# Side-chain swaps in a minibinder against a RadC-like JAB domain protein

The target was a RadC-like JAB domain-containing protein from Paenibacillus, or possibly one domain of it.

Target sequence: MAIRYADLQVRESESPAYLTDEDTALVQRYILLGIVMLILDHDIRVMGTGSMKLPRLYESLLRGIQDRVLLEQASLRMQFRKTGIKLVEERRQKDGLETFYICRGSRHRCFLLWSYLKAESEQVIKQFYKG

Starting minibinder, 75 residues: MLKTLRALVKVLKQNVEGQPPVVQEFAALFQELVDSPEVEELTDEELEIGIEATKYFLLRHMGIDADKNMDEILN

Structure prediction before any mutation:
Amino acid sequence: MAIRYADLQVRESESPAYLTDEDTALVQRYILLGIVMLILDHDIRVMGTGSMKLPRLYESLLRGIQDRVLLEQASLRMQFRKTGIKLVEERRQKDGLETFYICRGSRHRCFLLWSYLKAESEQVIKQFYKG
Amino acid sequence: MLKTLRALVKVLKQNVEGQPPVVQEFAALFQELVDSPEVEELTDEELEIGIEATKYFLLRHMGIDADKNMDEILN
Repeated sequence: MAIRYADLQVRESESPAYLTDEDTALVQRYILLGIVMLILDHDIRVMGTGSMKLPRLYESLLRGIQDRVLLEQASLRMQFRKTGIKLVEERRQKDGLETFYICRGSRHRCFLLWSYLKAESEQVIKQFYKG
Repeated sequence: MLKTLRALVKVLKQNVEGQPPVVQEFAALFQELVDSPEVEELTDEELEIGIEATKYFLLRHMGIDADKNMDEILN
């Protein structure tokens, strides 16, 4: 069982310093941005079903956020190459998303709960519409 | 796939005038990538991700459907 919700490799319960490792944070950010893209794609598609009064305005706002997400993901992928990070595999589990990656030759695993990813996606979207 | 990415980035750069800053930043980032020696080391998966993101920006901001125009773009 994944006992920690942000970083299973440290199996931490109260030690946030292990979870603030810059490599781990960048990988988690990239994963989260992928989930945000899926959410935005869904919401734009739902708006296209014709029930909204101002669908073109709302779609434009959501697509503006998507543009920012794609740019940051591209920047993170280039940073991964510079720092020796390679994403290997994702596995969808019942309670969350398991991601395997290599960091400068060492194999690592990250497990993020779906509930965490959903909650953090809202925060990311709020960040982008303010900028 | 590398030839495709280079061609799409070229079209993107040719059309950035007047586009929002995020589009200009994306185009600059990918131009730097394709000009670097590191681009030769990209996997097929990494190339496909870059290709799809570039196609998104071409269609969304420039009205260029790369899938319908790929032969012309590759020439």

The site was mostly helical, with a nonpolar patch (target L70, L71, A74 and M78) flanked by R63, D67 and R68 at one end and R77 and R81 at the other. The binder met it mainly through helices 2 and 4. All structures and effects came from computational predictions of the interface, not from measurement. Each step made three swaps in the parent, the best binder so far.

## Step 1: F to H at position 30, E to Q at 46, H to R at 61

The variant ranked far lower and could not be placed reliably. In the parent, F30 lay against target A74 and M78, E46 paired with target R81, and H61 hydrogen-bonded to target D67. Disturbing any of these could have been costly.

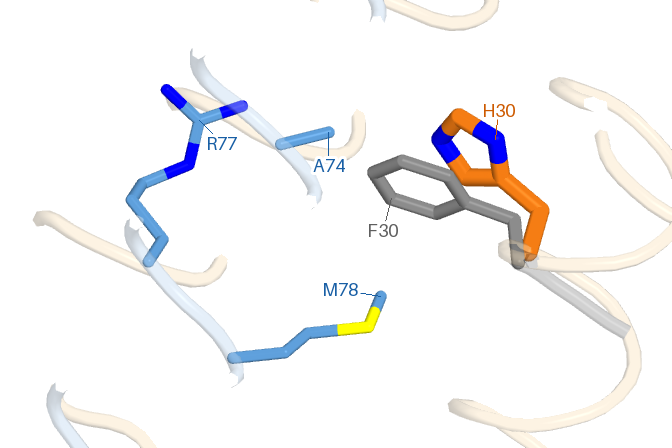
F to H at position 30, overlaid on the parent's pose, with the old side chain gray, the new orange, and target A74, R77 and M78 blue. The close-ups each come from a single predicted structure, whose polar contacts are dashed; only those that persist from model to model count as bonds in the text.

## Step 2: E to M at position 25, E to D at 41, L to Q at 42

Predicted affinity decreased sharply, leaving no trustworthy pose. E25 had touched target L71, while E41 formed a salt bridge with target R81 and L42 leaned on it. A shorter acid and a polar amide may have held that arginine poorly.

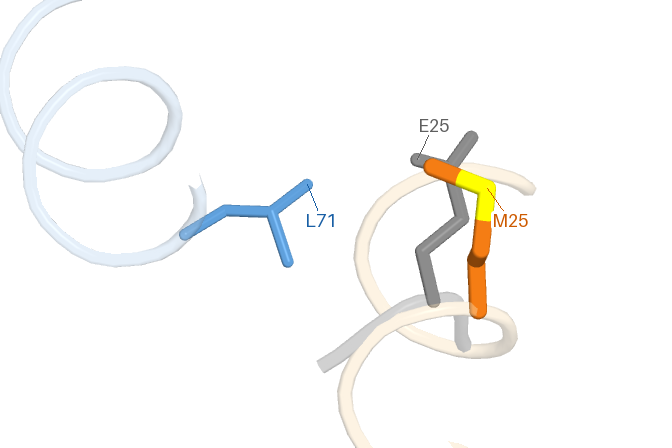
E to M at position 25, overlaid on the parent's pose beside target L71.

## Step 3: T to I at position 4, A to E at 28, E to N at 41

The modelled interface improved, and this variant became the parent. Position 41 traded its salt bridge with target R81 for a backbone hydrogen bond. Positions 4 and 28 made no lasting target contact before or after, so these contacts left the gain unexplained.

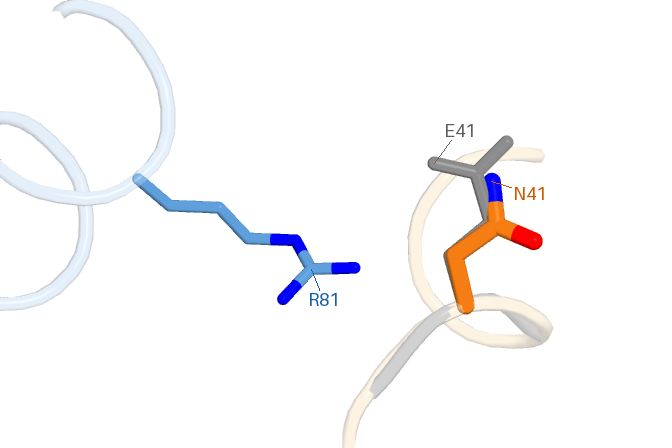
E to N at position 41 near target R81, with the old binder overlaid on the new pose.

## Step 4: F to Y at position 26, R to K at 60, H to N at 61

Computed binding went down steeply, and the placement became uncertain. F26 had covered target L71, while R60 and H61 held target D67 by a salt bridge and a hydrogen bond. Lysine and asparagine may have missed that geometry.

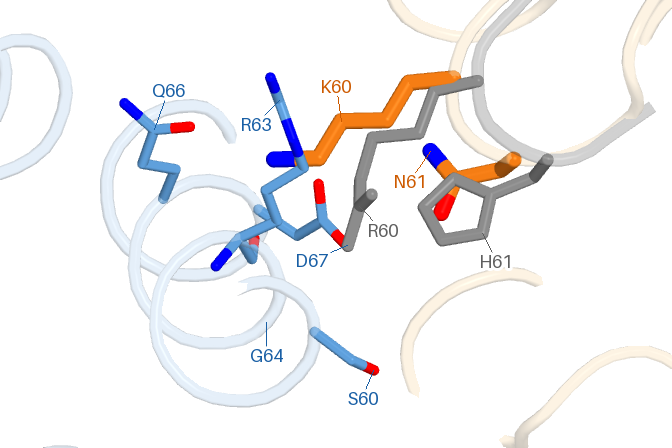
R to K at position 60 and H to N at 61, overlaid on the parent's pose near target S60, R63, G64, Q66 and D67.

## Step 5: F to M at position 26, N to V at 41, Y to L at 56

These swaps were computed to be very unfavorable, and no dependable complex emerged. They removed the rings resting on target L71 and L70, and leucine could not replace Y56's hydrogen bond to target D67.

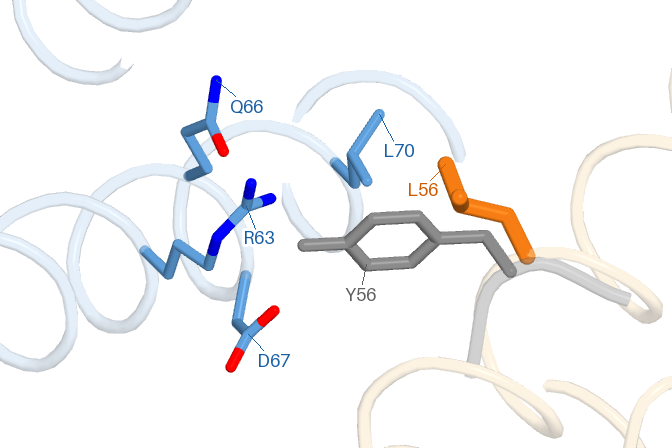
Y to L at position 56, overlaid on the parent's pose near target R63, Q66, D67 and L70.

## Step 6: E to Q at position 25, N to E at 41, G to E at 50

Predicted affinity increased greatly, and all three swaps were carried forward. Where glycine had made no steady contact, E50 lay along target R77 and formed salt bridges with both it and target R81. Q25 still touched target L71, E41 had no stable partner, and E46 lost its bridge to target R81. An acid reaching two arginines was the likeliest source of the gain, though it was not tested alone.

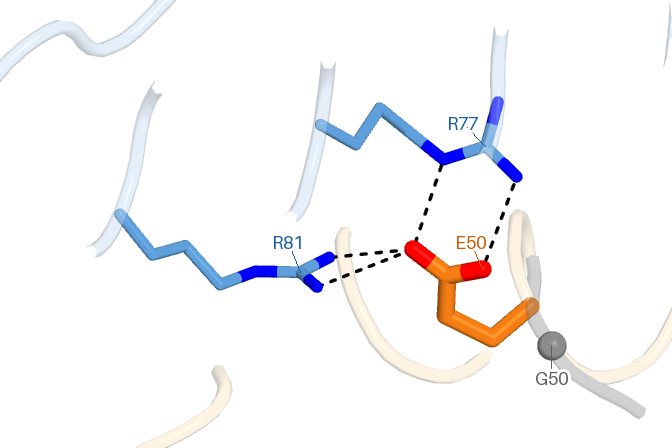
G to E at position 50, with target R77 and R81.

## Step 7: E to D at position 38, E to R at 50, R to L at 60

This combination ranked far below the new parent, with no credible pose. Arginine at 50 would presumably repel target R77 and R81, and leucine could not keep R60's salt bridge to target D67.

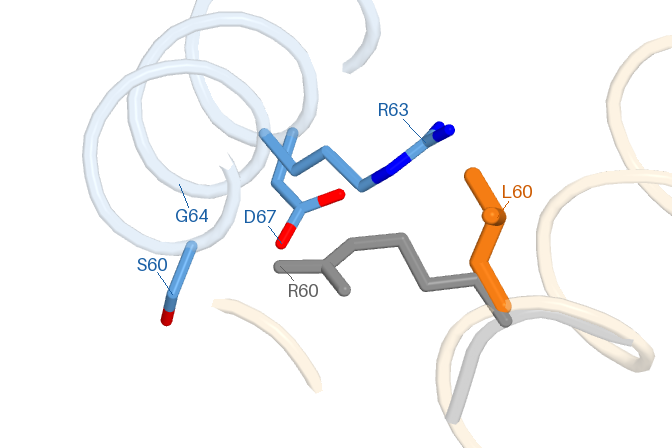
R to L at position 60, overlaid on the parent's pose near target S60, R63, G64 and D67.

## Step 8: L to P at position 42, E to A at 46, H to M at 61

The modelled interface deteriorated badly. P42 lost leucine's contact with target R81, and M61 lost histidine's packing and hydrogen bond with target D67. Position 46 only grazed the target either way, so it probably mattered less.

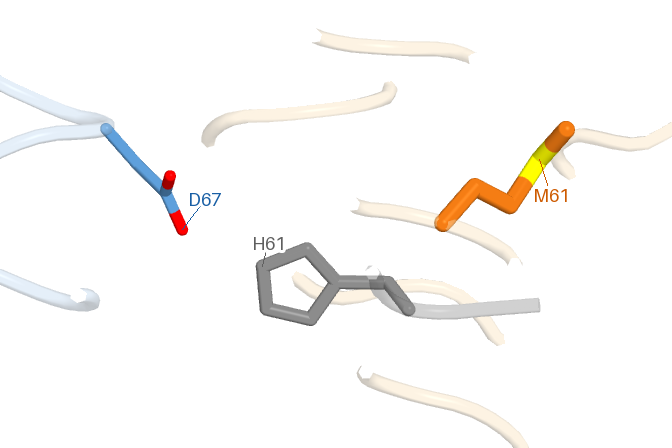
H to M at position 61, with target D67.

## Step 9: Q to V at position 25, E to D at 38, Y to H at 56

Computed binding held about level, so the parent stayed. V25 kept the contact with target L71, and position 38 remained off the interface. Like tyrosine, H56 offered a ring to target L70 and a hydrogen bond to target D67, which may explain the tolerance.

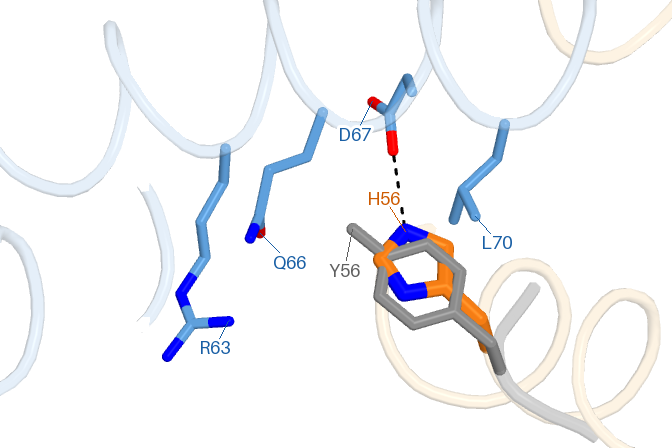
Y to H at position 56, with target R63, Q66, D67 and L70.

## Step 10: Q to I at position 25, T to Y at 43, F to W at 57

A large decrease in predicted affinity followed. I25 left target L71 and merely brushed target S75, while position 43 stayed out of contact. The ring at 57 shifted from target D67 and L70 to D67, R68 and L71, suggesting that tryptophan was too bulky for phenylalanine's place.

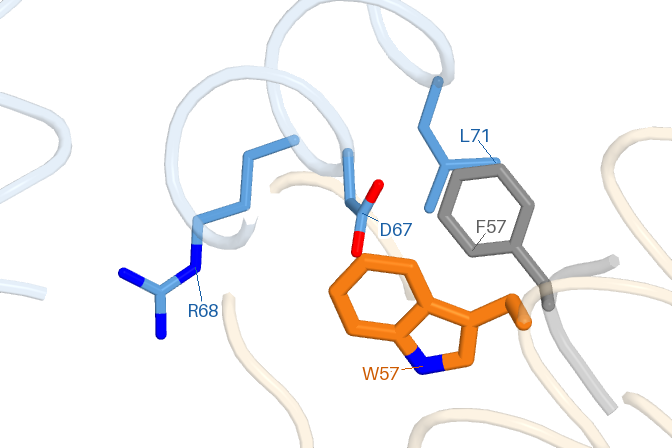
F to W at position 57 near target D67, R68 and L71, with the old binder overlaid on the new pose.

## Step 11: E to Q at position 50, R to I at 60, H to N at 61

The design ranked much lower, and its pose was unresolved. Neutral residues at 50 and 60 could not form the parent's salt bridges to target R77, R81 and D67, plausibly loosening both ends of the interface.

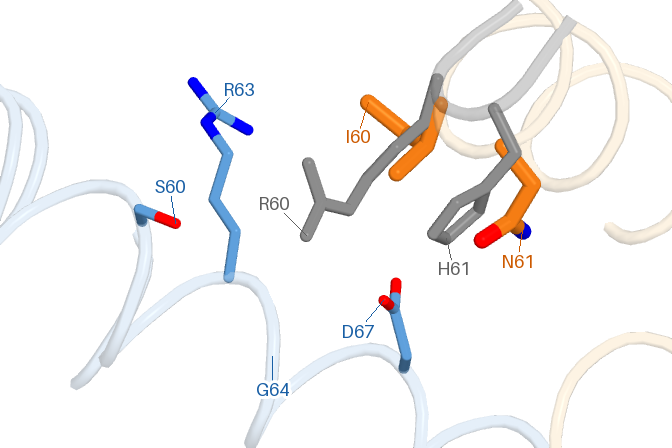
R to I at position 60 and H to N at 61, overlaid on the parent's pose near target S60, R63, G64 and D67.

## Step 12: V to G at position 22, L to I at 29, R to Y at 60

Computed binding went down. Glycine gave up nearly all of valine's packing against target D67, R68 and L71, and positions 29 and 30 both lost target M78. Y60 hydrogen-bonded to target R63 in place of the bridge to target D67. New contacts from binder E32 to target M78 and K82 apparently did not compensate.

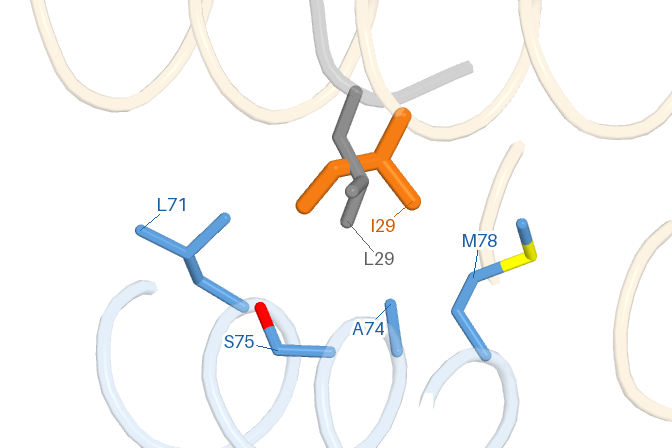
L to I at position 29, with target L71, A74, S75 and M78.

## Step 13: L to V at position 42, E to D at 46, F to Y at 57

Predicted affinity was essentially unchanged, and the parent was kept. V42 still touched target R81, and D46 gained a salt bridge to target K86. Y57 lost target L70 but hydrogen-bonded to the backbone of target D67, so gains and losses may have cancelled.

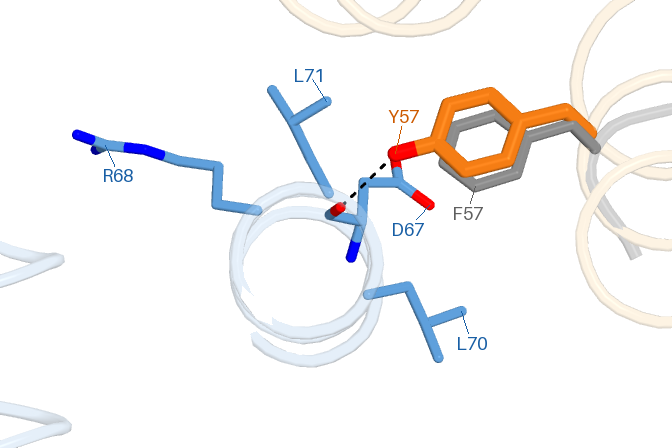
F to Y at position 57, with target D67, R68, L70 and L71.

## Step 14: Y to W at position 56, H to Y at 61, L to I at 74

The variant ranked alongside the parent and did not replace it. Both new rings preserved hydrogen bonds to target D67. W56 reached target M37 and Q66 as well as L70, without evident benefit, and binder position 74 stayed outside the interface.

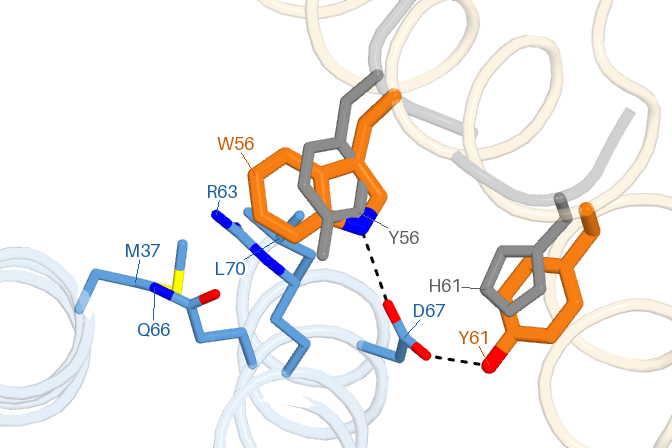
Y to W at position 56 and H to Y at 61, with target M37, R63, Q66, D67 and L70.

## Step 15: L to Y at position 29, L to Q at 42, R to Y at 60

The set was computed to be strongly unfavorable. Y29 gained a hydrogen bond to target R81, but binder F30 and L33 lost their hold on the nonpolar patch, perhaps displaced by the larger ring. Q42 scarcely reached target R81, and Y60 lacked the bridge to target D67.

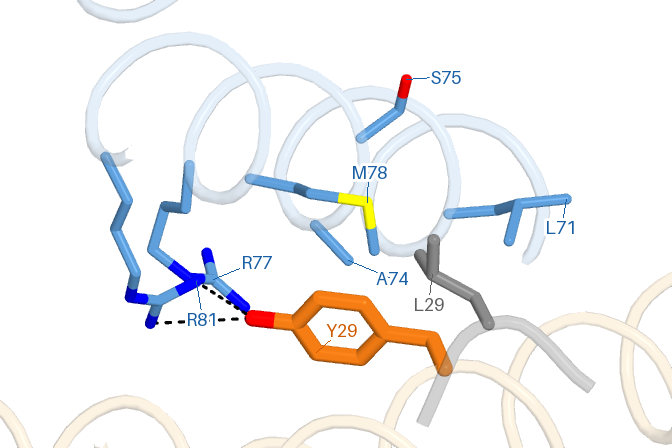
L to Y at position 29, with target L71, A74, S75, R77, M78 and R81.

## Step 16: V to Y at position 22, L to A at 29, Y to L at 56

Here the modelled interface deteriorated severely. Y22 lost valine's contacts with target R68 and L71, and the small A29 reached only target M78. L56 still met target L70 but had no polar group for target D67.

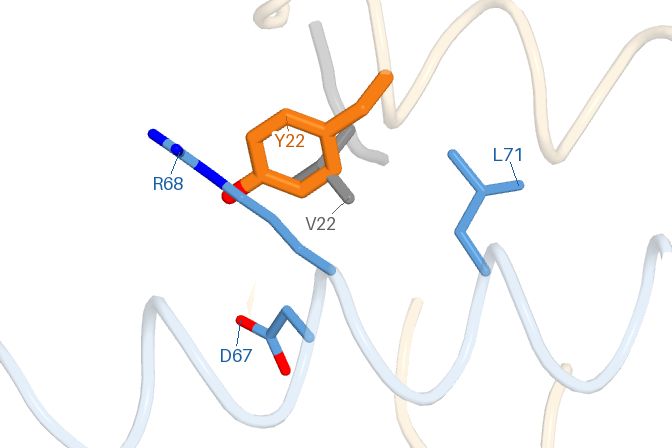
V to Y at position 22, with target D67, R68 and L71.

## Step 17: F to T at position 30, E to D at 38, E to R at 50

Computed binding fell far below the parent's. T30 no longer reached target A74 and M78, and R50 put positive charge beside target R77 and R81, probably turning attraction into repulsion. A new salt bridge from D38 to target R81 did not rescue the variant.

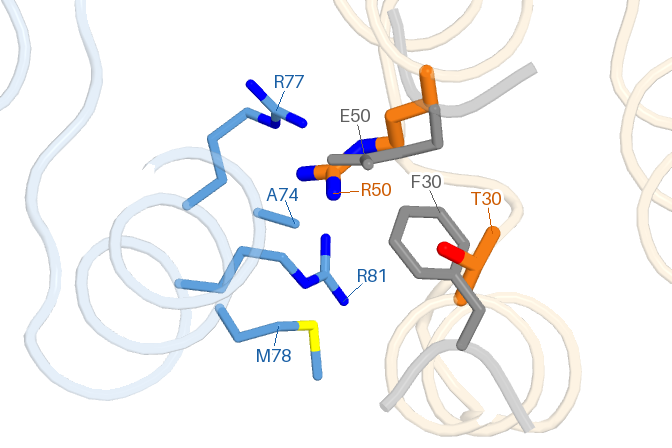
E to R at position 50 and F to T at 30, with target A74, R77, M78 and R81.

## Step 18: L to W at position 29, F to L at 30, Y to D at 56

Predicted affinity decreased greatly. W29 kept target A74 and M78 but lost S75, while L30 and D56 both dropped out of contact. A short acid at 56 seemed ill suited to nonpolar target L70 and acidic target D67.

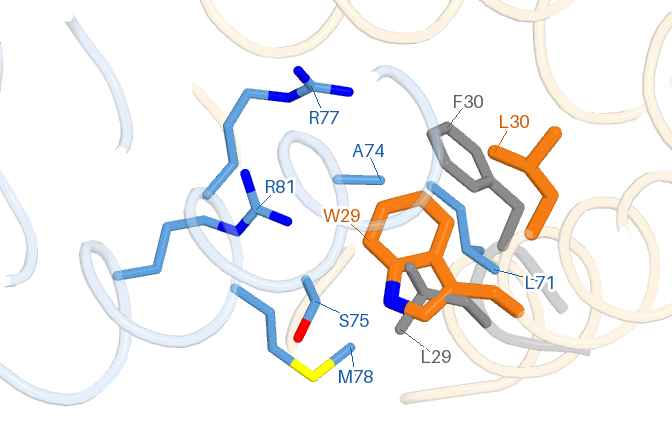
L to W at position 29 and F to L at 30, with target L71, A74, S75, R77, M78 and R81.

## The final design and what the target wants

The step 6 variant was best overall, ranking far higher than the start with a confidently predicted interface. It carried T to I at position 4, E to Q at 25, A to E at 28 and G to E at 50, with position 41 back to glutamate.

Final sequence: MLKILRALVKVLKQNVEGQPPVVQQFAELFQELVDSPEVEELTDEELEIEIEATKYFLLRHMGIDADKNMDEILN

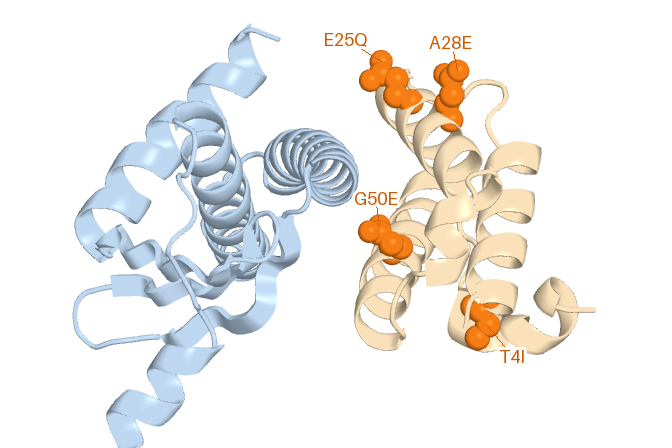
The final complex, with the target pale blue, the binder pale orange and side chains differing from the start as orange spheres.

Because swaps came in groups, preferences at single positions remained inferences. The predictions favored a nonpolar helix 2 face, with binder V22 and F26 on target L71, and binder L29, F30 and L33 around target M78. At the basic end, they favored glutamate at 50 facing target R77 and R81, supported by aliphatic residues at 42 and 49.

Around target D67, they favored hydrogen-bonding rings at 56 (Y, H or W) and 61 (H or Y), F or Y at 57, and arginine at 60. They disfavored designs with positive charge at 50, smaller residues at 30, leucine or aspartate at 56, tryptophan at 57, or replacements for binder V22 and L29.